Designing a helical minibinder against CutA

The starting design is a 65-residue minibinder that lays two helices against the divalent-cation tolerance protein CutA from Verrucomicrobiota. All structures here are model-generated, and every effect on binding is predicted by scoring them, not measured.

Target sequence: MLLAWTTVGSLDDANRLARDVIARKLAVCVQIEGPITSHYRWEDKTCEEQEFRLCFKFLEEQHSGLQQHVLAHHPYDTPEWIVVTAEYVAEKFLSWAKANSTNPPL

Starting binder: MTERELLEARAANIERKMPIRAEDYAEDLAATSDEGERESRIESFAKFLRRSSETLAYVLEKLAQ

Structure prediction before any mutation:
Amino acid sequence: MLLAWTTVGSLDDANRLARDVIARKLAVCVQIEGPITSHYRWEDKTCEEQEFRLCFKFLEEQHSGLQQHVLAHHPYDTPEWIVVTAEYVAEKFLSWAKANSTNPPL
Amino acid sequence: MTERELLEARAANIERKMPIRAEDYAEDLAATSDEGERESRIESFAKFLRRSSETLAYVLEKLAQ
């Protein structure tokens, strides 16, 4: 199982992306956190912005499709996209994830 | 990929995303009857427009050099 994070500038954008990803079965679960405060540098400026963070939980076979979709539909030009591998997943949760992650082609 | 090619790809990506987000906003606003939710949707779209427009202007200025 994999986890990934991105951020968007509003709850509306976060919810839209999350709903679309789930409807397309590109991830098993999407969790939204926020508002958060982001501190970063851009063009020698210190920036402080309120954002919303999405966490995607997904299977390895979903990685390519999820990544392509999120990057194509993200409201930012240069979005954060960080993927990690889960070292351990509880059996019941993993069984649930596998049951809800596959759609036959229509 | 050259710096110019990267800048061109960024501009194209922003230009493609702006009308899509604008259509989503129009649909969300049409479906919203609550005054507080309406205000929130307007503010969210305005924030998107500001960020997208500032980035696109930066990219276009770099391409003009």

The binder's first helix runs along the target segment from Leu71 to Asp77, where binder Lys17 hydrogen-bonds to the backbone. Further along, binder Asp24 and Asp28 form salt bridges with target Arg16. The second helix touches target Asp12, Pro75, Tyr76 and Glu43. Mutations always refer to the binder, and each candidate is built from and compared with the current lead, initially this design.

1. What does R41F do, replacing a second-helix arginine that forms a salt bridge with target Asp12? Computed binding is about the same, and the starting design remains the lead. Phe41 packs against Asp12, while contacts along the first helix are both gained and lost. The salt bridge appears dispensable, perhaps because exposed charge pairs gain little over contact with water.

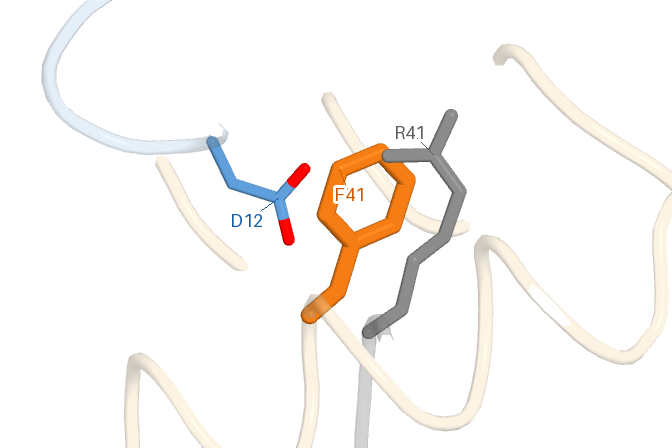
R41F beside target Asp12, with the old side chain gray, the new one orange and target residues blue. In every panel, a dashed line is a polar contact in that particular model; a bond that most other predictions lack is treated as absent in the text.

2. Binder Thr55, on the second helix, only grazes target Asp77; how does T55S fare? The modelled interface improves, and this becomes the current lead. Ser55 hydrogen-bonds to target Glu43. Binder Arg10 gains a salt bridge to Glu43 while losing its packing on Asp77, and binder Asn13 and Tyr58 gain hydrogen bonds to the target's Asp77 backbone and Asp44, respectively. Removing a methyl group may let the hydroxyl and its neighbors settle against these acidic loops.

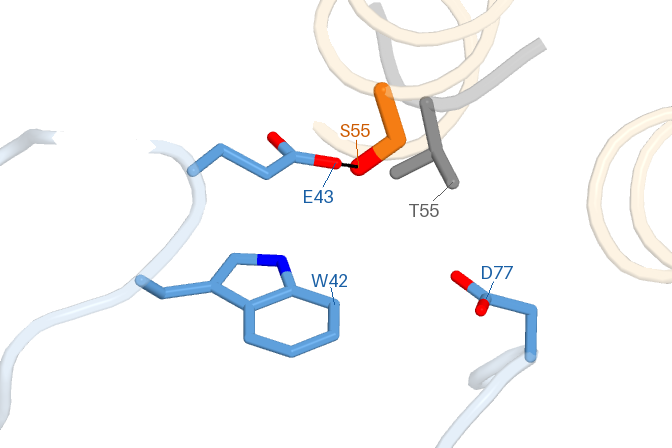
T55S with target Trp42, Glu43 and Asp77.

3. On the first helix, binder Asn13 and Arg16 hydrogen-bond to the backbone of target Asp77 and Ala72, respectively; what follows from N13Q with R16Q? The pair is strongly disfavored by the calculation, which finds no reliable pose. Glutamine can donate hydrogen bonds, but its reach may suit neither site. The two effects cannot be separated.

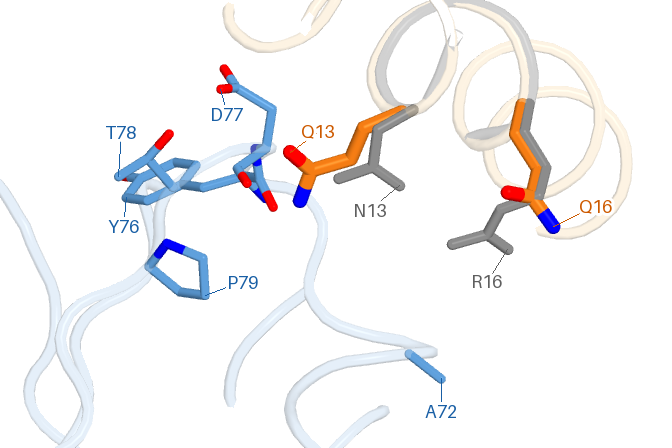
N13Q and R16Q laid onto the earlier design's pose, near target Ala72, Tyr76 and Asp77.

4. How do R21T and S44M fare, given that binder Arg21 forms a salt bridge with target Asp13 and binder Ser44 hydrogen-bonds to target Asp12? Computed binding goes down sharply, and the binder's placement becomes uncertain. Threonine may leave a gap, or methionine may crowd a spot suited to a small hydroxyl.

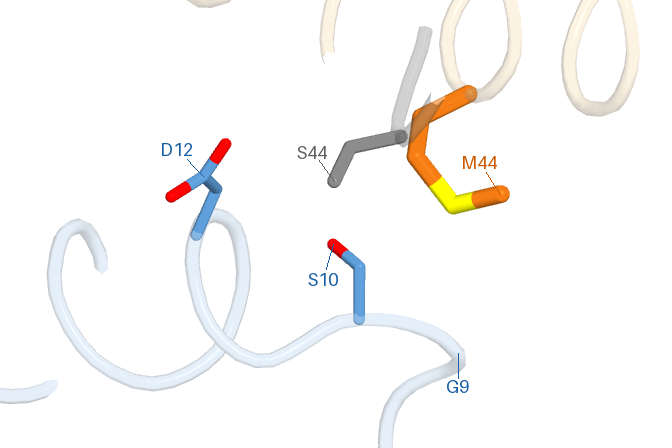
S44M with target Gly9, Ser10 and Asp12.

5. What does R16H alone do to the arginine that reaches the backbone of target Ala72? The candidate is inferior by the score. His16 makes no lasting target contact, and binder Asn13 trades its hydrogen bond to the Asp77 backbone for packing. Histidine is probably too short to stand in for arginine.

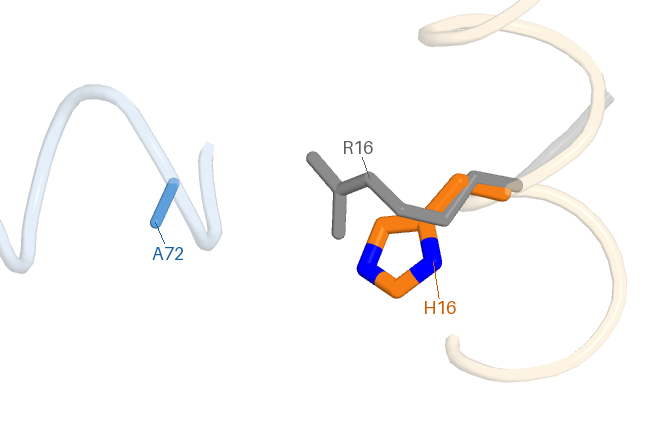
R16H near target Ala72.

6. Suppose R16W replaces that same arginine while D24A removes the binder aspartate that packs and pairs with target Arg16; what results? The modelled interface deteriorates, leaving no dependable pose. A rigid indole may miss the Ala72 backbone, and alanine offers target Arg16 little surface, but either mutation could be responsible.

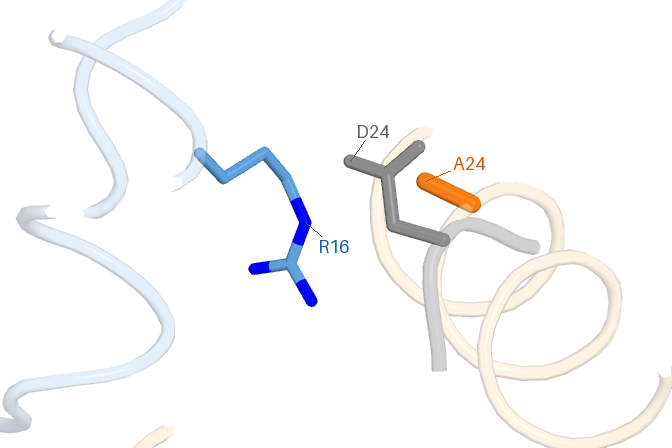
D24A beside target Arg16.

7. Binder Arg10, early in the first helix, lies against target Trp42 and forms salt bridges with Glu43 and Asp77; what does R10Q do? Computed binding goes down steeply, with no convincing pose. This single mutation suggests that a long, positive side chain matters between these acidic loops, where glutamine offers neither the charge nor the reach.

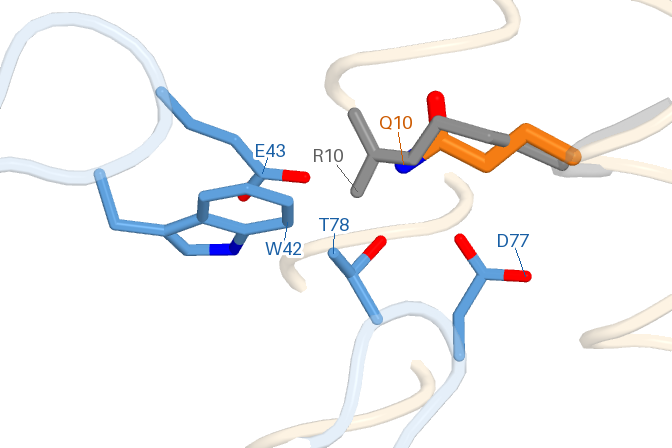
R10Q among target Trp42, Glu43, Asp77 and Thr78.

8. What is the effect of F48E, where the second-helix phenylalanine rests on target Pro75? It is disfavored by the calculation. Glu48 still touches Pro75 but brings negative charge close to target Asp13. The first helix gains contacts with target His73 and loses others with Ala72 and His74. Charge repulsion and the loss of a ring against proline are plausible causes.

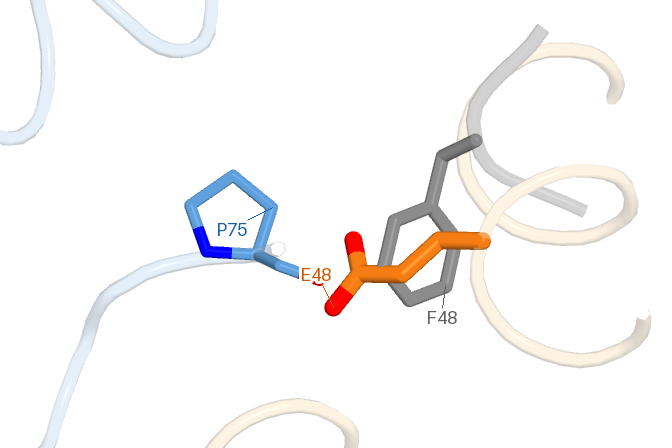
F48E against target Pro75.

9. Binder Arg51, a turn further on, hydrogen-bonds to target Tyr40 and packs against Tyr76; how does R51L compare? It is inferior by the score. Leu51 keeps no regular contact with the target. These tyrosines seem to suit a long side chain with a polar tip better than a compact hydrocarbon.

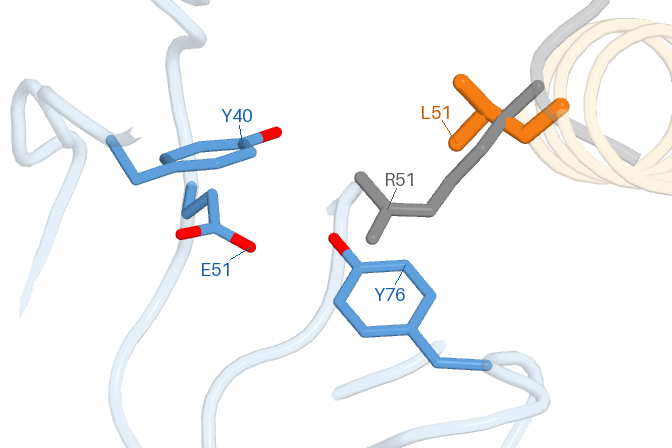
R51L with target Tyr40, Glu51 and Tyr76.

10. What about E54Y, at a second-helix glutamate that only brushes target Glu43? The modelled interface deteriorates severely, and no trustworthy pose emerges. So light a contact does not explain the loss, though a bulky ring may fit poorly at this edge.

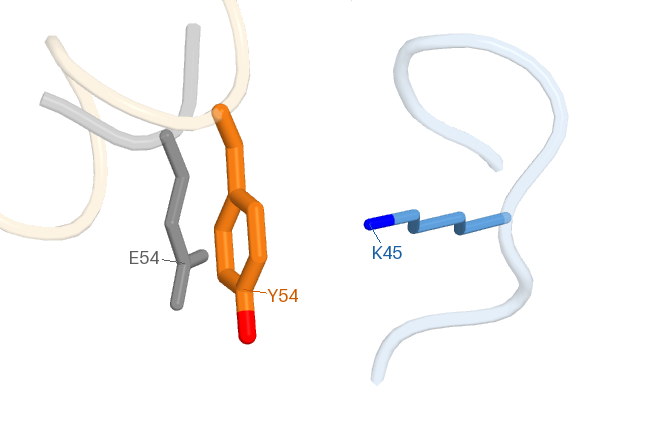
E54Y near target Lys45.

11. Binder Arg21, Asp24 and Arg41 form salt bridges with target Asp13, Arg16 and Asp12, respectively, while binder Glu37 has no lasting contact; what comes of R21Y, D24L, E37L and R41F together? Computed binding goes up, and all four mutations enter the current lead. Tyr21 hydrogen-bonds to the backbone of target His73 and packs against His74 and Pro75. Leu24 lies against target Arg16, Phe41 lies against Asp12, and Leu37 stays out of contact. Binder Tyr25 and Ser40 gain hydrogen bonds to target Asp13 and Asp12, respectively. Close packing and neutral hydrogen bonds may outweigh the lost charge pairs. R41F alone made little difference earlier, and no single mutation can be credited.

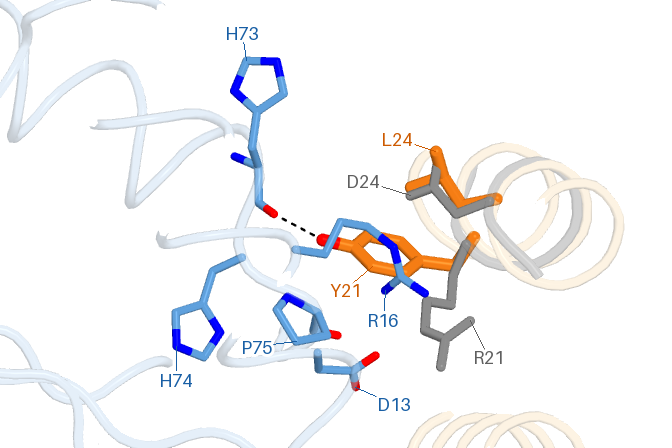
R21Y and D24L with target Asp13, Arg16, His73, His74 and Pro75.

12. How does the set R10M, R16A, F48H and E54D fare? Binder Arg10 contacts target Trp42, Glu43 and Asp77, binder Arg16 reaches Ala72, Phe48 covers Pro75, and Glu54 skims Glu43 and Lys45. The candidate is far inferior by the score and cannot be placed reliably. Each of these positions has already responded badly to a single mutation, so several losses may add up.

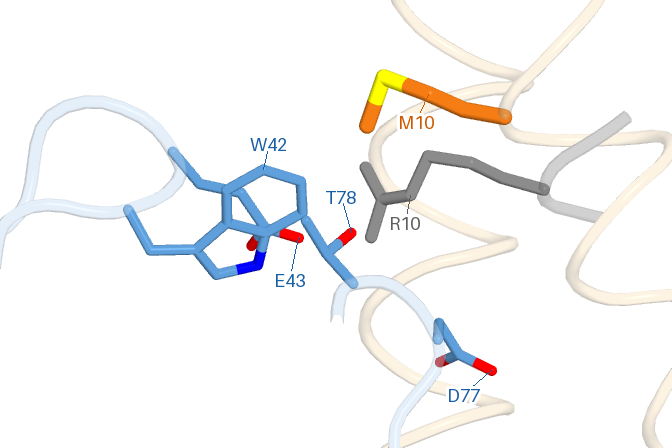
R10M among target Trp42, Glu43, Asp77 and Thr78.

13. What happens with D28H, F48Y, R51Q and K62L? Binder Asp28 and Lys62 form salt bridges with target Arg16 and Asp44, respectively, while binder Phe48 meets Pro75 and Arg51 meets Tyr40 and Tyr76. The set is heavily disfavored by the calculation, and its pose is unresolved. Losing charge pairs while shortening residue 51 could explain this, but the individual costs are unknown.

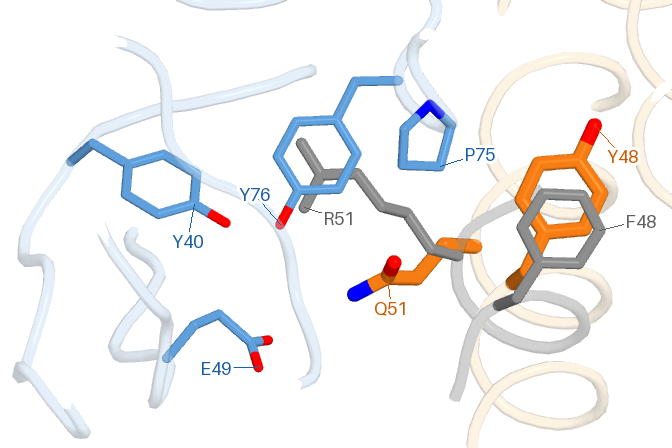
R51Q and F48Y with target Tyr40, Glu49, Pro75 and Tyr76.

14. Neither binder Pro19 nor Phe45 is in regular contact with the target; what do P19A and F45Y do? The modelled interface improves, and both are carried forward. The new residues also stay off the target, while binder Lys17 gains packing against target Tyr76 and Asn13 loses its hydrogen bond to the Asp77 backbone. Replacing a mid-helix proline could steady the first helix, although Tyr45 may contribute too.

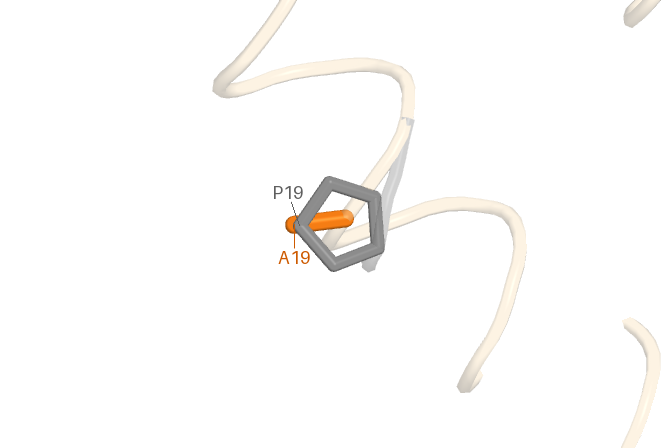
P19A, with no target residue close enough to draw.

15. Binder Ile42 has no lasting target contact, and binder Glu54 now forms a salt bridge with target Lys45; what results from I42R with E54R? Computed binding holds about level, so the current lead stays. Arg42 remains out of contact, and Arg54 packs against Lys45 despite their like charges. That salt bridge seems to matter little, and a flexible arginine may fit where tyrosine did not.

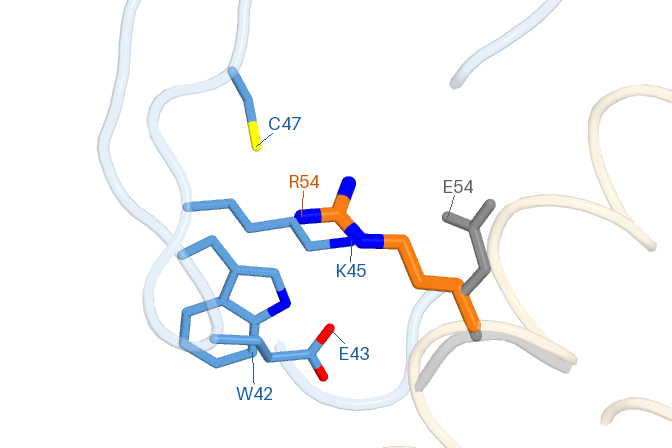
E54R with target Trp42, Glu43, Lys45 and Cys47.

16. What does E43A do to the binder's own Glu43, a second-helix residue without a persistent target contact? The candidate is superior by the score and becomes the current lead. Ala43 stays off the target too, so contacts do not explain the gain. Alanine's preference for helices, or less negative charge near an acidic target surface, might help.

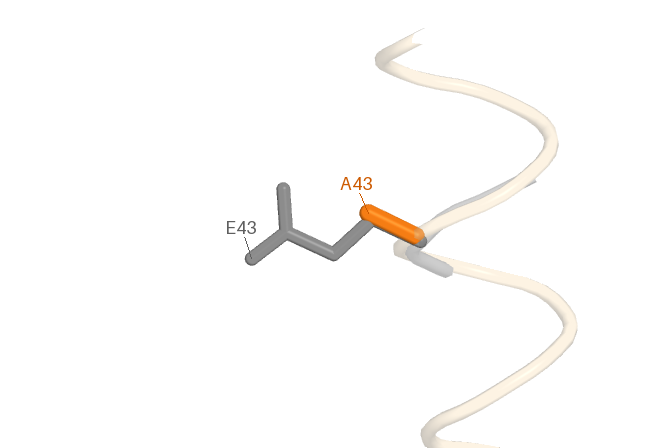
E43A, with no target residue near enough to show.

17. Binder Leu24 packs against target Arg16; how does L24V compare? Computed binding goes down, and leucine is kept. Val24 still touches that arginine, but binder Arg16 loses its hydrogen bond to Ala72, and binder Lys17 loses contacts with His74 and Tyr76 while gaining one with Asp77. Binder Ser44 gains a hydrogen bond to target Ser10. Valine is shorter and less suited to helices, so it may shift how the first helix sits.

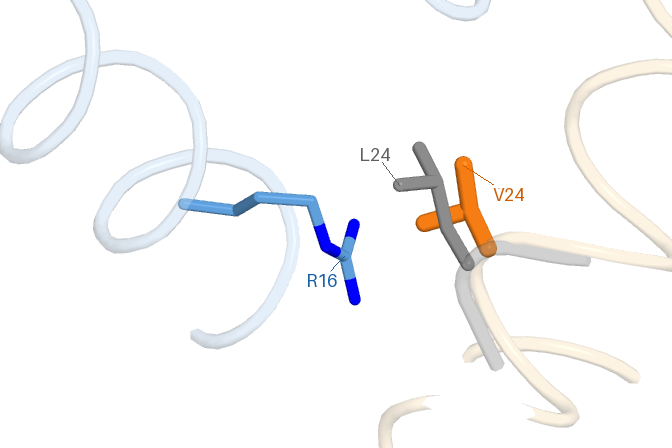
L24V beside target Arg16.

The best design is candidate 16, which carries P19A, R21Y, D24L, E37L, R41F, E43A, F45Y and T55S. It is far superior to the start by the score, and its interface is predicted with confidence.

Final binder: MTERELLEARAANIERKMAIYAELYAEDLAATSDEGLRESFIASYAKFLRRSSESLAYVLEKLAQ

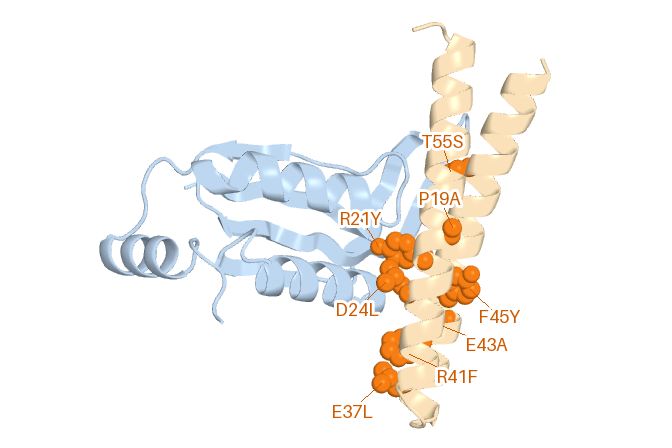
The final complex, with the target pale blue, the binder pale orange and side chains that differ from the start as orange spheres.

Against this target, the predictions favor long, positive side chains at binder positions 10, 16 and 51. Arg10 serves target Trp42, Glu43 and Asp77, Arg16 reaches the Ala72 backbone, and Arg51 meets Tyr40 and Tyr76. Binder Lys17, never varied, holds the backbone from Leu71 to Tyr76. The calculation also prefers phenylalanine at 48 against target Pro75, leucine over valine at 24 against target Arg16, and a small hydroxyl at 55 beside target Glu43.

Tyrosine at 21 against target His73 to Pro75 and alanine at 19 belong to favored combinations, while alanine at 43 helps on its own in the prediction. The salt bridges from positions 41 and 54 appear optional. The predictions argue against shortening or neutralizing the arginines at 10, 16 and 51, placing an acid at 48 near target Asp13, or putting tyrosine at 54.